# Substitutions in an antibody Fv directed at an Mrr-like domain protein

The target was the restriction system protein Mrr-like N-terminal domain-containing protein from Pseudomonadota (residues unprefixed below): MQDYDLPQIAIDELIRLAKEVGTPIEDRPEFQILWDERLIMGGDKKRVHITQRGKSWLQRRGFIPS

Starting Fv (heavy and light chains prefixed H: and L:, each numbered sequentially): VH: QVQLQESGPGLVKPSETLSLTCTVSGGSVSSRNSDLGWIRQPPGKGLEWIGSIFNSDDEYYNPSLKSRVTISVDTSKNQFSLKMNSMTAADTAVYYCARLELLRLRGSGFSRALFPEYWGQGTLVTVSS VL: QSALTQPPSVSGAPGQRVAISCTGSSANIDLADPFHWYQQLPRTAPKLLIYGTDKRPSGVPDRFSGSQSGTSASLVITGLQPEDEADYFCQSFDVINELHVFGTGTKVTVL

Predicted starting complex, target first:
């Protein structure tokens, strides 16, 4: 399992994407780790989705239910 | 150039476990820009993705197969493997290992798509008593 | 489970144009990534033909082209050659289920 921290703004965005499907994401340097760690994916930054890695990251840290 | 080669038995008895190994050359089994995966094709039929592993550490499986499939990596040998339990006649297929490449769309580091770019030659696995 | 539907076969004479459609079910369509295409010659592994909807890898002739409109993709072969006789598969990614989905396959016959 990956043992790394995210910036709070990236955590908030990941939580939002756990509730919303296929929505835009801002182009911010703080979000680059979300792409690099495969916590989010999408063919266009207008339709971005959380991945199972992203959900697992949040679940293990108690941000969303298991 | 990345090359992949499957190895393993061509015949498996029903209920037994299939074990295949893929040897990778011309590239590393560990990369954040690619996944390593297994895809199968029953004779005369289409392709089915079995599962993939990201960065030697996170596995993704086809939900229809997840309960009986394990993918693992041996970084020291530059190899990755497939185990599939409880084989039946329906599992007879050509099994391919593949390297799935991460597409980065022009003008954005945020757009991502994985697609199998490099394939092994395939190995036929027959499940028969 | 979701599939990408392709016609079972298409045919054309040498020099003609053929088109192969690839259509996702409505359940997967809004979530599909770009479409990719593979050529599979008899008894060989699939070979990447088109990636990212419309991009050709080095060595693929420009008579192969791809496009996408909404939930459907198309592969077009112009100037059909005898060596184009093969099976063709589309492929995309179901982001919700994290599932690589292949098309049902199309046999191209050169008359």
């Amino acid at each position: 399992m990956q043992d790394y921290d995210l910036p709070q703004i990236a955590i908030d965005e990941l939580i939002r994407l756990a509730k919303e499907v296929g929505t835009p994401i801002e182009d911010r340097p703080e979000f680059q780790i979300l792409w690099d760690e495969r916590l989010i994916m999408g063919g266009d930054k207008k339709r971005v989705h959380i991945t199972q890695r992203g959900k697992s990251w949040l679940q293990r840290r108690g941000f969303i239910p298991s | 150039q990345v090359q992949l080669q499957e190895s393993g038995p061509g015949l498996v008895k029903p209920s037994e476990t299939l074990s295949l190994t893929c040897t990778v050359s011309g590239g590393s089994v560990s990369s954040r820009n690619s996944d390593l995966g297994w895809i199968r094709q029953p004779p005369g039929k289409g392709l089915e993705w079995i599962g993939s592993i990201f960065n030697s550490d996170d596995e993704y499986y086809n939900p229809s197969l997840k309960s009986r499939v394990t993918i693992s990596v041996d970084t020291s040998k530059n190899q990755f493997s497939l185990k599939m339990n409880s084989m039946t006649a329906a599992d007879t297929a050509v099994y391919y290992c593949a390297r799935l490449e991460l597409l980065r769309l022009r003008g954005s580091g945020f757009s991502r798509a994985l697609f199998p770019e490099y394939w092994g030659q395939g190995t036929l696995v027959t499940v028969s008593s | 489970q979701s599939a990408l539907t392709q016609p079972p076969s298409v045919s054309g004479a040498p020099g003609q144009r053929v088109a192969i459609s690839c259509t996702g079910s409505s359940a997967n369509i809004d979530l599909a990534d770009p479409f990719h295409w593979y050529q599979q010659l008899p008894r060989t592994a699939p070979k990447l033909l088109i990636y990212g909807t419309d991009k050709r890898p080095s060595g693929v002739p420009d008579r192969f082209s791809g496009s996408q409109s909404g939930t459907s993709a198309s592969l077009v072969i112009t100037g059909l050659q005898p060596e184009d006789e093969a099976d063709y598969f589309c492929q995309s990614f179901d982001v919700i289920n994290e599932l690589h989905v292949f098309g049902t396959g199309t046999k191209v016959t050169v008359l």

All structures and outcomes described here were computed predictions, not measurements.

## Mutant 1: H:p.Asp57Glu, H:p.Asp58Val, H:p.Phe110Trp

H:Asp57 had grazed Gln2 and Arg53, H:Asp58 had formed a salt bridge with Arg53, and H:Phe110 had rested against Asp27, Trp35 and Lys45. The triple mutant was expected to bind about as tightly as the starting design, which remained the running best. H:Glu57 grazed only Gln2, H:Val58 lost the bridge, and H:Trp110 kept Trp35 and Lys45. A new salt bridge between L:Asp30 and Arg47 may have compensated.

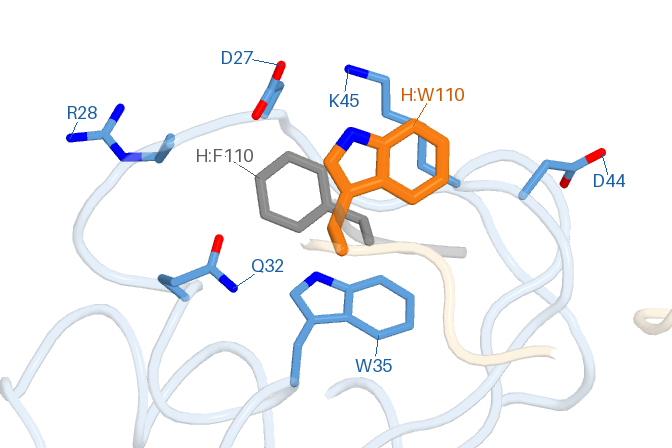
H:p.Phe110Trp near Asp27, Trp35 and Lys45, with the old side chain gray, the new one orange and target residues blue. Each close-up shows one of several predicted models, with close polar atoms joined by dashes; the description keeps to bonds found in a majority of the models.

## Mutant 2: L:p.Ala32Ser, L:p.Pro34Trp

In CDR-L1, L:Ala32 had lacked stable contact and L:Pro34 had only brushed Gly43. Predicted binding moved upward, and both substitutions were carried forward. L:Trp34 lay against Gly43 and Asp44, while L:Ser32 skimmed Gly42, Gly43 and Arg47. H:Leu102 also reached Arg38, and H:Phe110 reached Arg28 and Pro29. The broad indole probably suited the backbone exposed along this glycine-containing strand, although the pair's effects were not separated here.

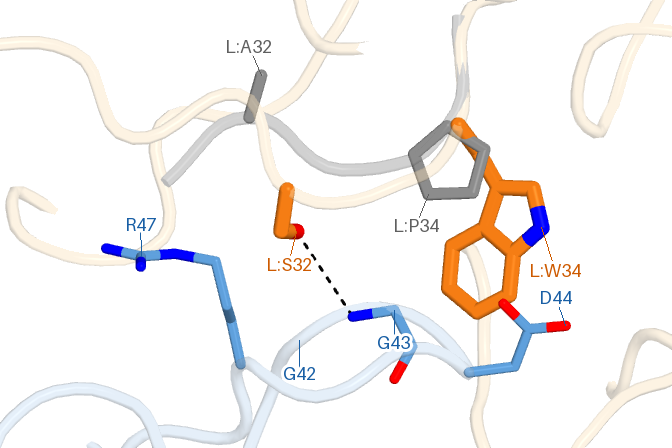
L:p.Ala32Ser and L:p.Pro34Trp beside Gly43, Asp44 and Arg47, with the old binder overlaid on the new pose.

## Mutant 3: L:p.Trp34Asp

L:Trp34 had covered Gly43 and Asp44. The binder with aspartate there was predicted to underperform the running best. L:Asp34 merely brushed Gly43, and the recently gained heavy-chain contacts disappeared. A short carboxylate presumably could not replace the ring's surface and may have been repelled by Asp44.

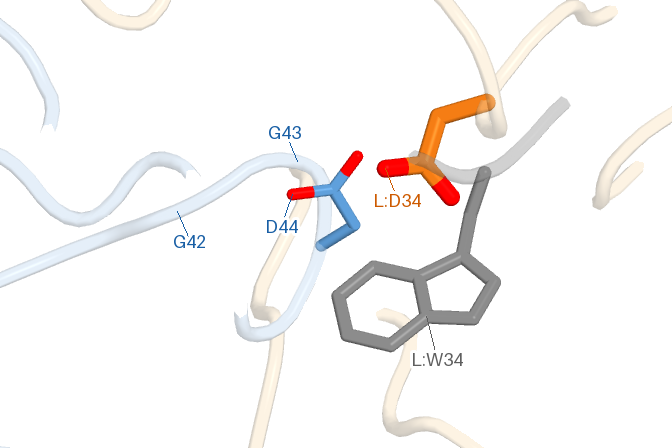
L:p.Trp34Asp beside Gly42, Gly43 and Asp44.

## Mutant 4: L:p.Ile96His

L:Ile96 in CDR-L3 had leaned on His49. Its substitution was expected to weaken binding. L:His96 found no lasting partner, and H:Ser111 left Trp35. A branched hydrocarbon probably fitted against the target's histidine better than a polar ring did.

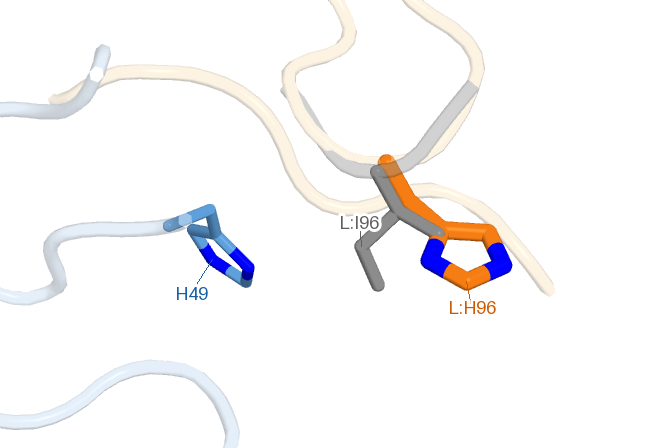
L:p.Ile96His near His49.

## Mutant 5: H:p.Phe110His, L:p.Glu98Lys

H:Phe110 had contacted Asp27, Arg28, Pro29 and Gln32, while L:Glu98 had touched Thr51 and hydrogen-bonded to the Gln52 backbone. The pair appeared detrimental to predicted binding. H:His110 hydrogen-bonded to Asp27 and met Trp35. L:Lys98 bonded to the Ile50 backbone but approached Lys55. Reduced packing, repulsion between the lysines, or both may have been responsible.

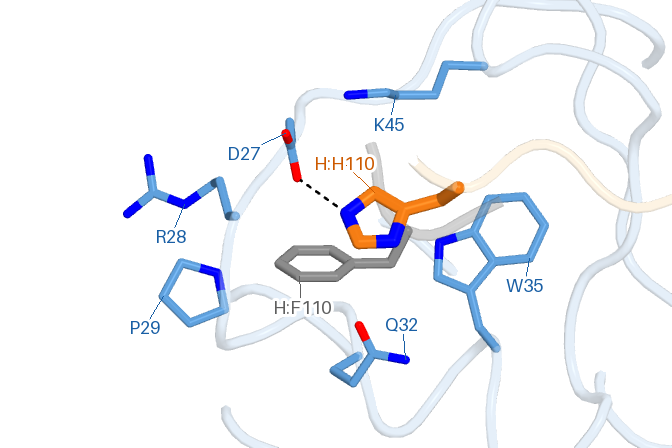
H:p.Phe110His among Asp27, Arg28, Pro29, Gln32 and Trp35.

## Mutant 6: H:p.Asp35Ile, H:p.Ser108Arg, H:p.Gly109Lys

H:Asp35 in CDR-H1 had formed a salt bridge with Arg38. H:Ser108 had skimmed Asp44 and Lys45, and H:Gly109 had grazed Asp27. For this mutant, computed binding was much lower. H:Lys109 paired with Asp27, but neither H:Ile35 nor H:Arg108 held a contact. Depriving Arg38 of its countercharge was a plausible cause, though not an isolated one.

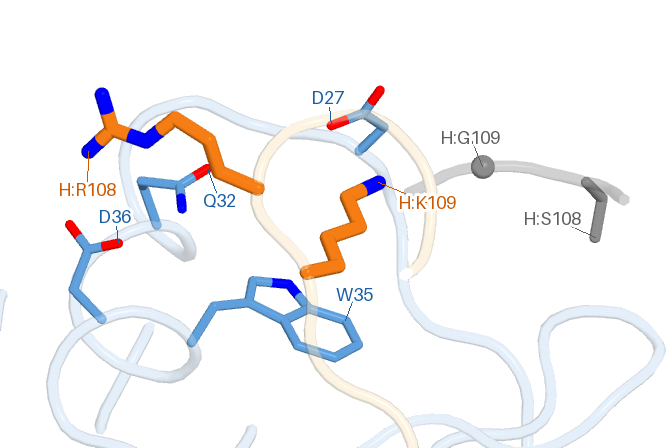
H:p.Ser108Arg and H:p.Gly109Lys near Asp27, Gln32 and Trp35, with the old binder overlaid on the new pose.

## Mutant 7: H:p.Asp35Glu, H:p.Phe54Arg, L:p.Ser32Pro

H:Asp35 had paired with Arg38, H:Phe54 had lain against Arg38 and Arg53, and L:Ser32 had skimmed Gly42, Gly43 and Arg47. This variant was expected to bind far more weakly than the running best. H:Glu35 kept the salt bridge and L:Pro32 remained peripheral. H:Arg54 paired with Glu37 but sat near Arg53. The binder shifted and lost CDR-H3 packing, possibly because a cation was poorly tolerated beside the target's arginines.

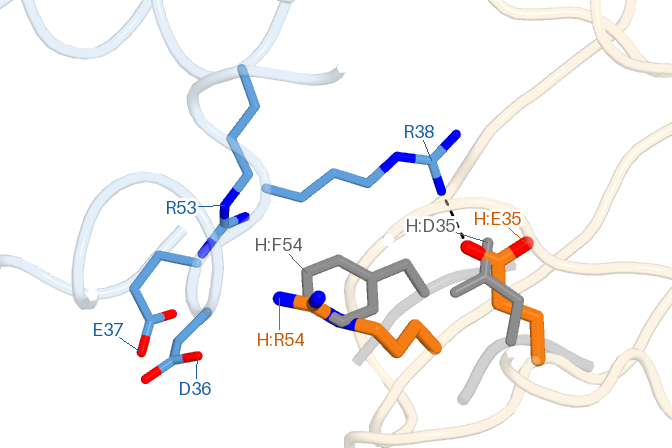
H:p.Phe54Arg and H:p.Asp35Glu near Glu37, Arg38 and Arg53.

## Mutant 8: H:p.Arg112Tyr

H:Arg112 in CDR-H3 had rested on Trp35 and formed a salt bridge with Asp36. With tyrosine, the predicted direction of binding was downward. H:Tyr112 retained only Trp35, and contacts elsewhere with Arg38 and Pro29 lapsed. Arginine probably suited this helix by combining a long packing surface with a charged, hydrogen-bonding tip.

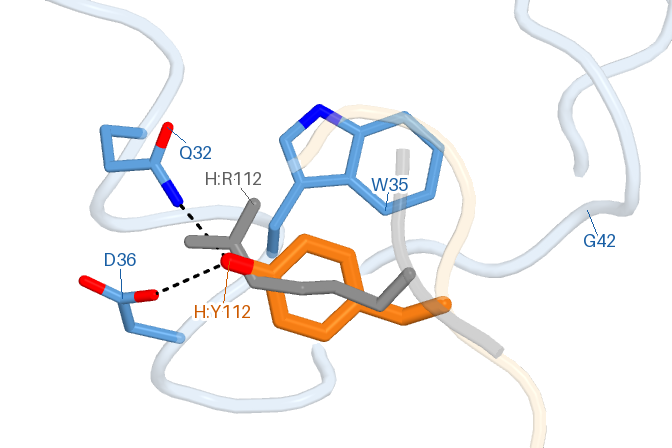
H:p.Arg112Tyr beside Gln32, Trp35 and Asp36.

## Mutant 9: H:p.Phe54Tyr, L:p.Ile96Arg

H:Phe54 had contacted Arg38 and Arg53, and L:Ile96 had contacted His49. The double mutant fell short of the running best in predicted binding. H:Tyr54 kept both arginines, whereas L:Arg96 left His49 and scarcely reached Val21. The binder moved, shedding CDR-H3 contacts. Loss of the isoleucine may have contributed, as in mutant 4, but a cost from the added hydroxyl was not excluded.

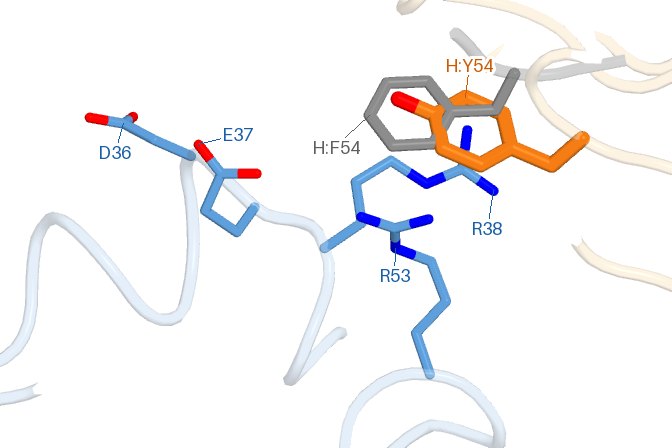
H:p.Phe54Tyr beside Arg38 and Arg53.

## Mutant 10: H:p.Arg32Trp, H:p.Ser108Met

H:Arg32 had formed a salt bridge with Glu37, and H:Ser108 had brushed Asp44 and Lys45. The substitutions were expected to weaken binding. H:Trp32 settled on Asp36, and H:Met108 had no stable partner. A new bridge from H:Asp57 to Arg53 apparently did not offset the lost charge pair and diminished packing by H:Leu102 and H:Phe110.

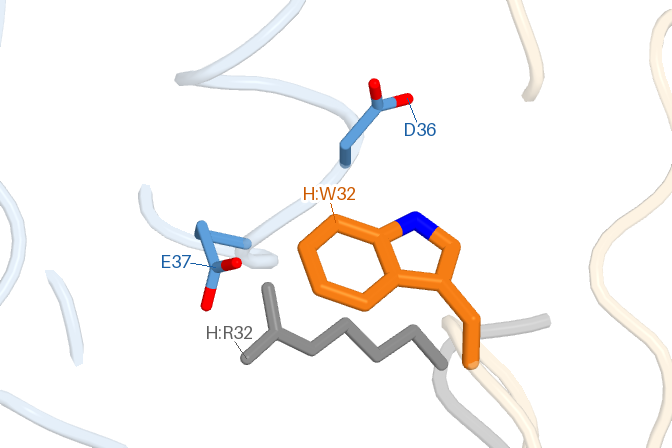
H:p.Arg32Trp near Asp36 and Glu37.

## Mutant 11: L:p.Asp33Glu, L:p.Trp34Gln

L:Asp33 had sat near the similarly charged Asp44, and L:Trp34 had covered Gly43 and Asp44. The combination appeared harmful to modelled binding. L:Glu33 reached Gly43, but L:Gln34 made no persistent contact, and L:Val95 left Met41. Because glutamine is neutral, this suggested that losing the indole mattered even without a charge in its place.

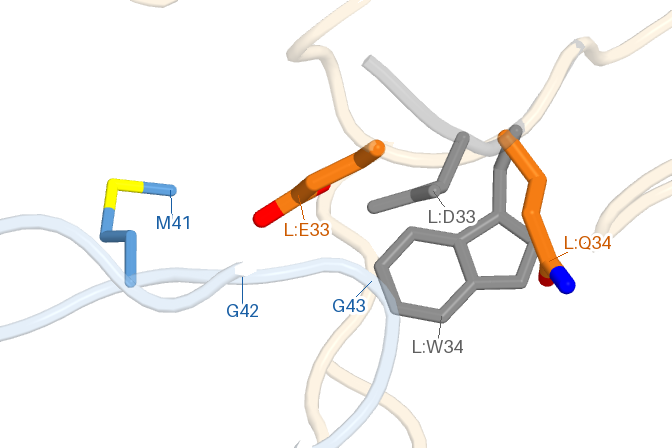
L:p.Asp33Glu and L:p.Trp34Gln near Met41, Gly42 and Gly43, with the old binder overlaid on the new pose.

## Mutant 12: H:p.Glu117Leu

H:Glu117 in CDR-H3 had made no consistent contact with the target. For the leucine mutant, predicted binding was higher, and it became the running best. H:Leu117 did not engage the target either, so the contacts left the gain unexplained. An indirect effect on loop conformation was possible.

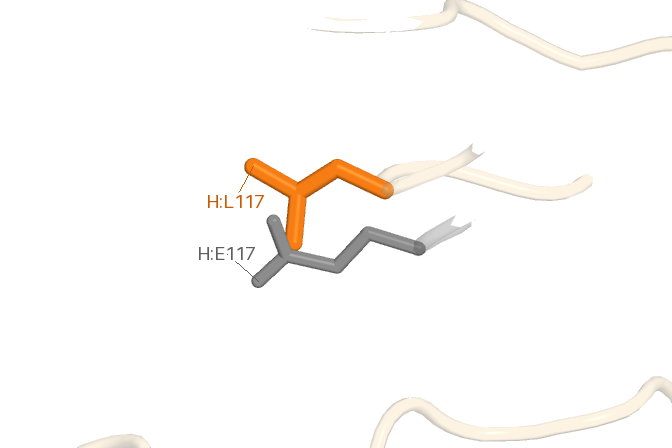
H:p.Glu117Leu, with no target residue near enough to be drawn.

## Mutant 13: H:p.Asn33Asp, H:p.Phe110Trp, L:p.Trp34Asp

H:Asn33 had grazed Arg38, and L:Trp34 had covered Gly43 and Asp44. H:Phe110 had contacted Asp27, Arg28, Pro29 and Gln32, with backbone hydrogen bonds to Asp27 and Trp35. The variant was expected to bind far more weakly than the running best. H:Asp33 still only grazed Arg38, H:Trp110 engaged Asp27, Trp35 and Lys45, and L:Asp34 hardly reached Gly43. The light-chain substitution, unfavorable alone, probably explained part of the decline.

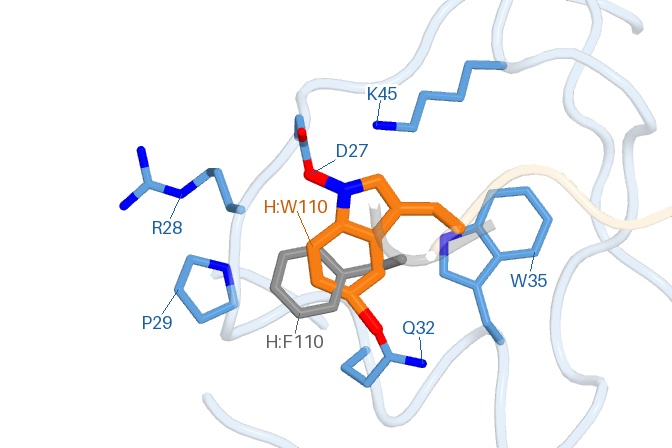
H:p.Phe110Trp among Asp27, Pro29, Trp35 and Lys45.

## Mutant 14: H:p.Arg112Ile

H:Arg112 had lain on Trp35 while pairing with Asp36. With isoleucine, computed binding moved downward. H:Ile112 kept Trp35 without the salt bridge, and H:Arg32 lost its backbone hydrogen bond to Arg38. As with tyrosine, packing alone seemed insufficient here.

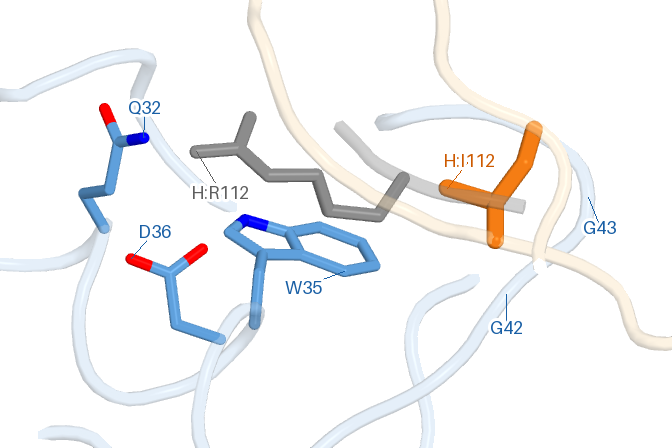
H:p.Arg112Ile beside Gln32, Trp35 and Asp36.

## Mutant 15: H:p.Phe54Ser

H:Phe54 in CDR-H2 had spanned Arg38 and Arg53. The binder with serine there was predicted to underperform the running best by a wide margin. H:Ser54 only brushed Arg38, the binder repositioned, and L:Asp33 exchanged a hydrogen bond to the Asp44 backbone for a salt bridge with Arg47. The ring had probably anchored the pose through packing and cation–π attraction.

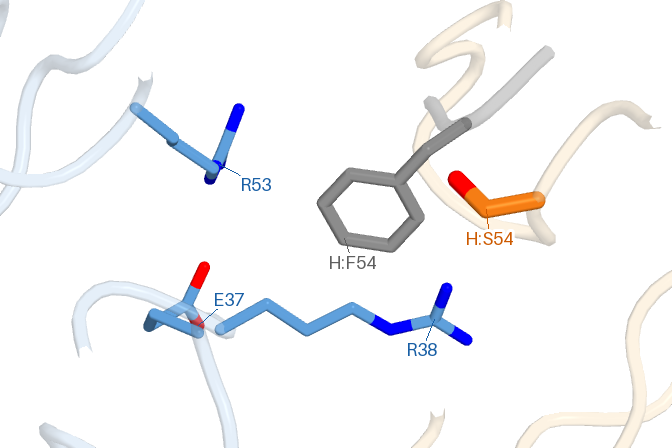
H:p.Phe54Ser near Glu37, Arg38 and Arg53.

## Mutant 16: H:p.Arg32Lys

H:Arg32 had paired with Glu37 and made a backbone hydrogen bond to Arg38. Lysine was expected to leave binding about unchanged and was not retained. H:Lys32 preserved the salt bridge, though it lost the hydrogen bond and approached Arg53. Either cation apparently sufficed.

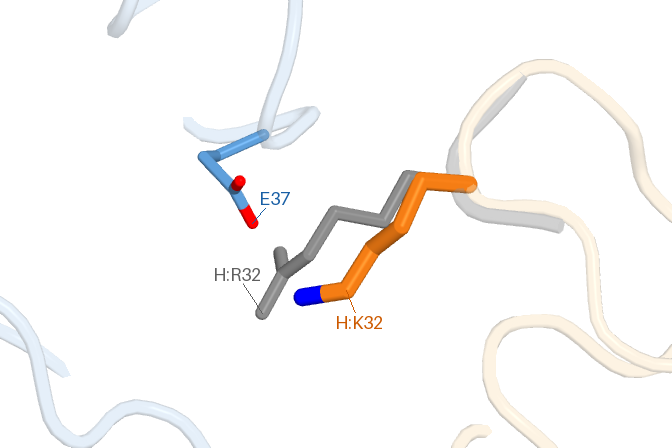
H:p.Arg32Lys beside Glu37.

## Mutant 17: H:p.Tyr60Ile, L:p.Phe93Leu, L:p.Glu98Ile

H:Tyr60 had grazed Arg53, L:Phe93 had rested on Met41, and L:Glu98 had engaged Thr51 and the Gln52 backbone. Together the substitutions appeared beneficial to predicted binding and were kept. H:Ile60 and L:Leu93 retained their predecessors' partners, while L:Ile98 fitted against Arg38 and Thr51. H:Ser34 gained a backbone hydrogen bond to Arg38, whereas H:Leu102 left Arg38 and H:Arg112 lost its bridge to Asp36. A better fit around Arg38 may have outweighed the losses, but no single substitution could be credited.

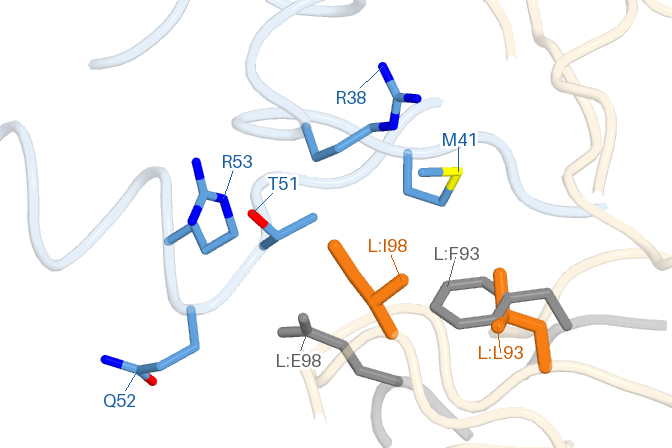
L:p.Glu98Ile and L:p.Phe93Leu near Arg38, Met41 and Thr51.

## The resulting design and the target's preferences

Mutant 17 was the overall best, with predicted binding far better than that of the starting Fv. It carried H:p.Tyr60Ile, H:p.Glu117Leu, L:p.Ala32Ser, L:p.Pro34Trp, L:p.Phe93Leu and L:p.Glu98Ile.

Final sequence: VH: QVQLQESGPGLVKPSETLSLTCTVSGGSVSSRNSDLGWIRQPPGKGLEWIGSIFNSDDEIYNPSLKSRVTISVDTSKNQFSLKMNSMTAADTAVYYCARLELLRLRGSGFSRALFPLYWGQGTLVTVSS VL: QSALTQPPSVSGAPGQRVAISCTGSSANIDLSDWFHWYQQLPRTAPKLLIYGTDKRPSGVPDRFSGSQSGTSASLVITGLQPEDEADYFCQSLDVINILHVFGTGTKVTVL

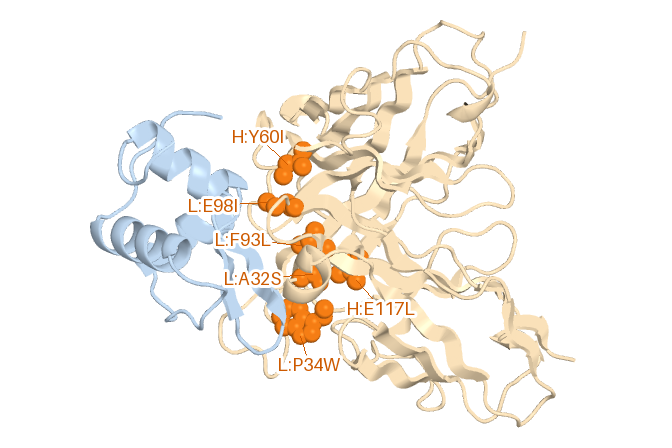
The final complex, with the target pale blue, the binder pale orange and side chains differing from the start as orange spheres.

The predictions favored surrounding Arg38 with an aromatic ring at H:54, which also covered Arg53, and probably a carboxylate at H:35. They favored tryptophan at L:34 against Gly43 and Asp44, and isoleucine over histidine at L:96. Arginine was preferred at H:112 beside Trp35, although its Asp36 bridge was dispensable: in the final model it hydrogen-bonded to Gln32 and, through its backbone, to Gly42. Leucine was preferred to glutamate at H:117 without touching the target.

Less certain, because they came from combined substitutions, were preferences for a cation at H:32, phenylalanine at H:110 near Asp27, and aliphatic side chains at L:93 and L:98 facing Met41 and Thr51, respectively. The predictions argued against replacing the rings at H:54 or L:34 with small polar groups, against uncharged replacements at H:112 and, more tentatively, against positive charge at H:54, L:96 or L:98.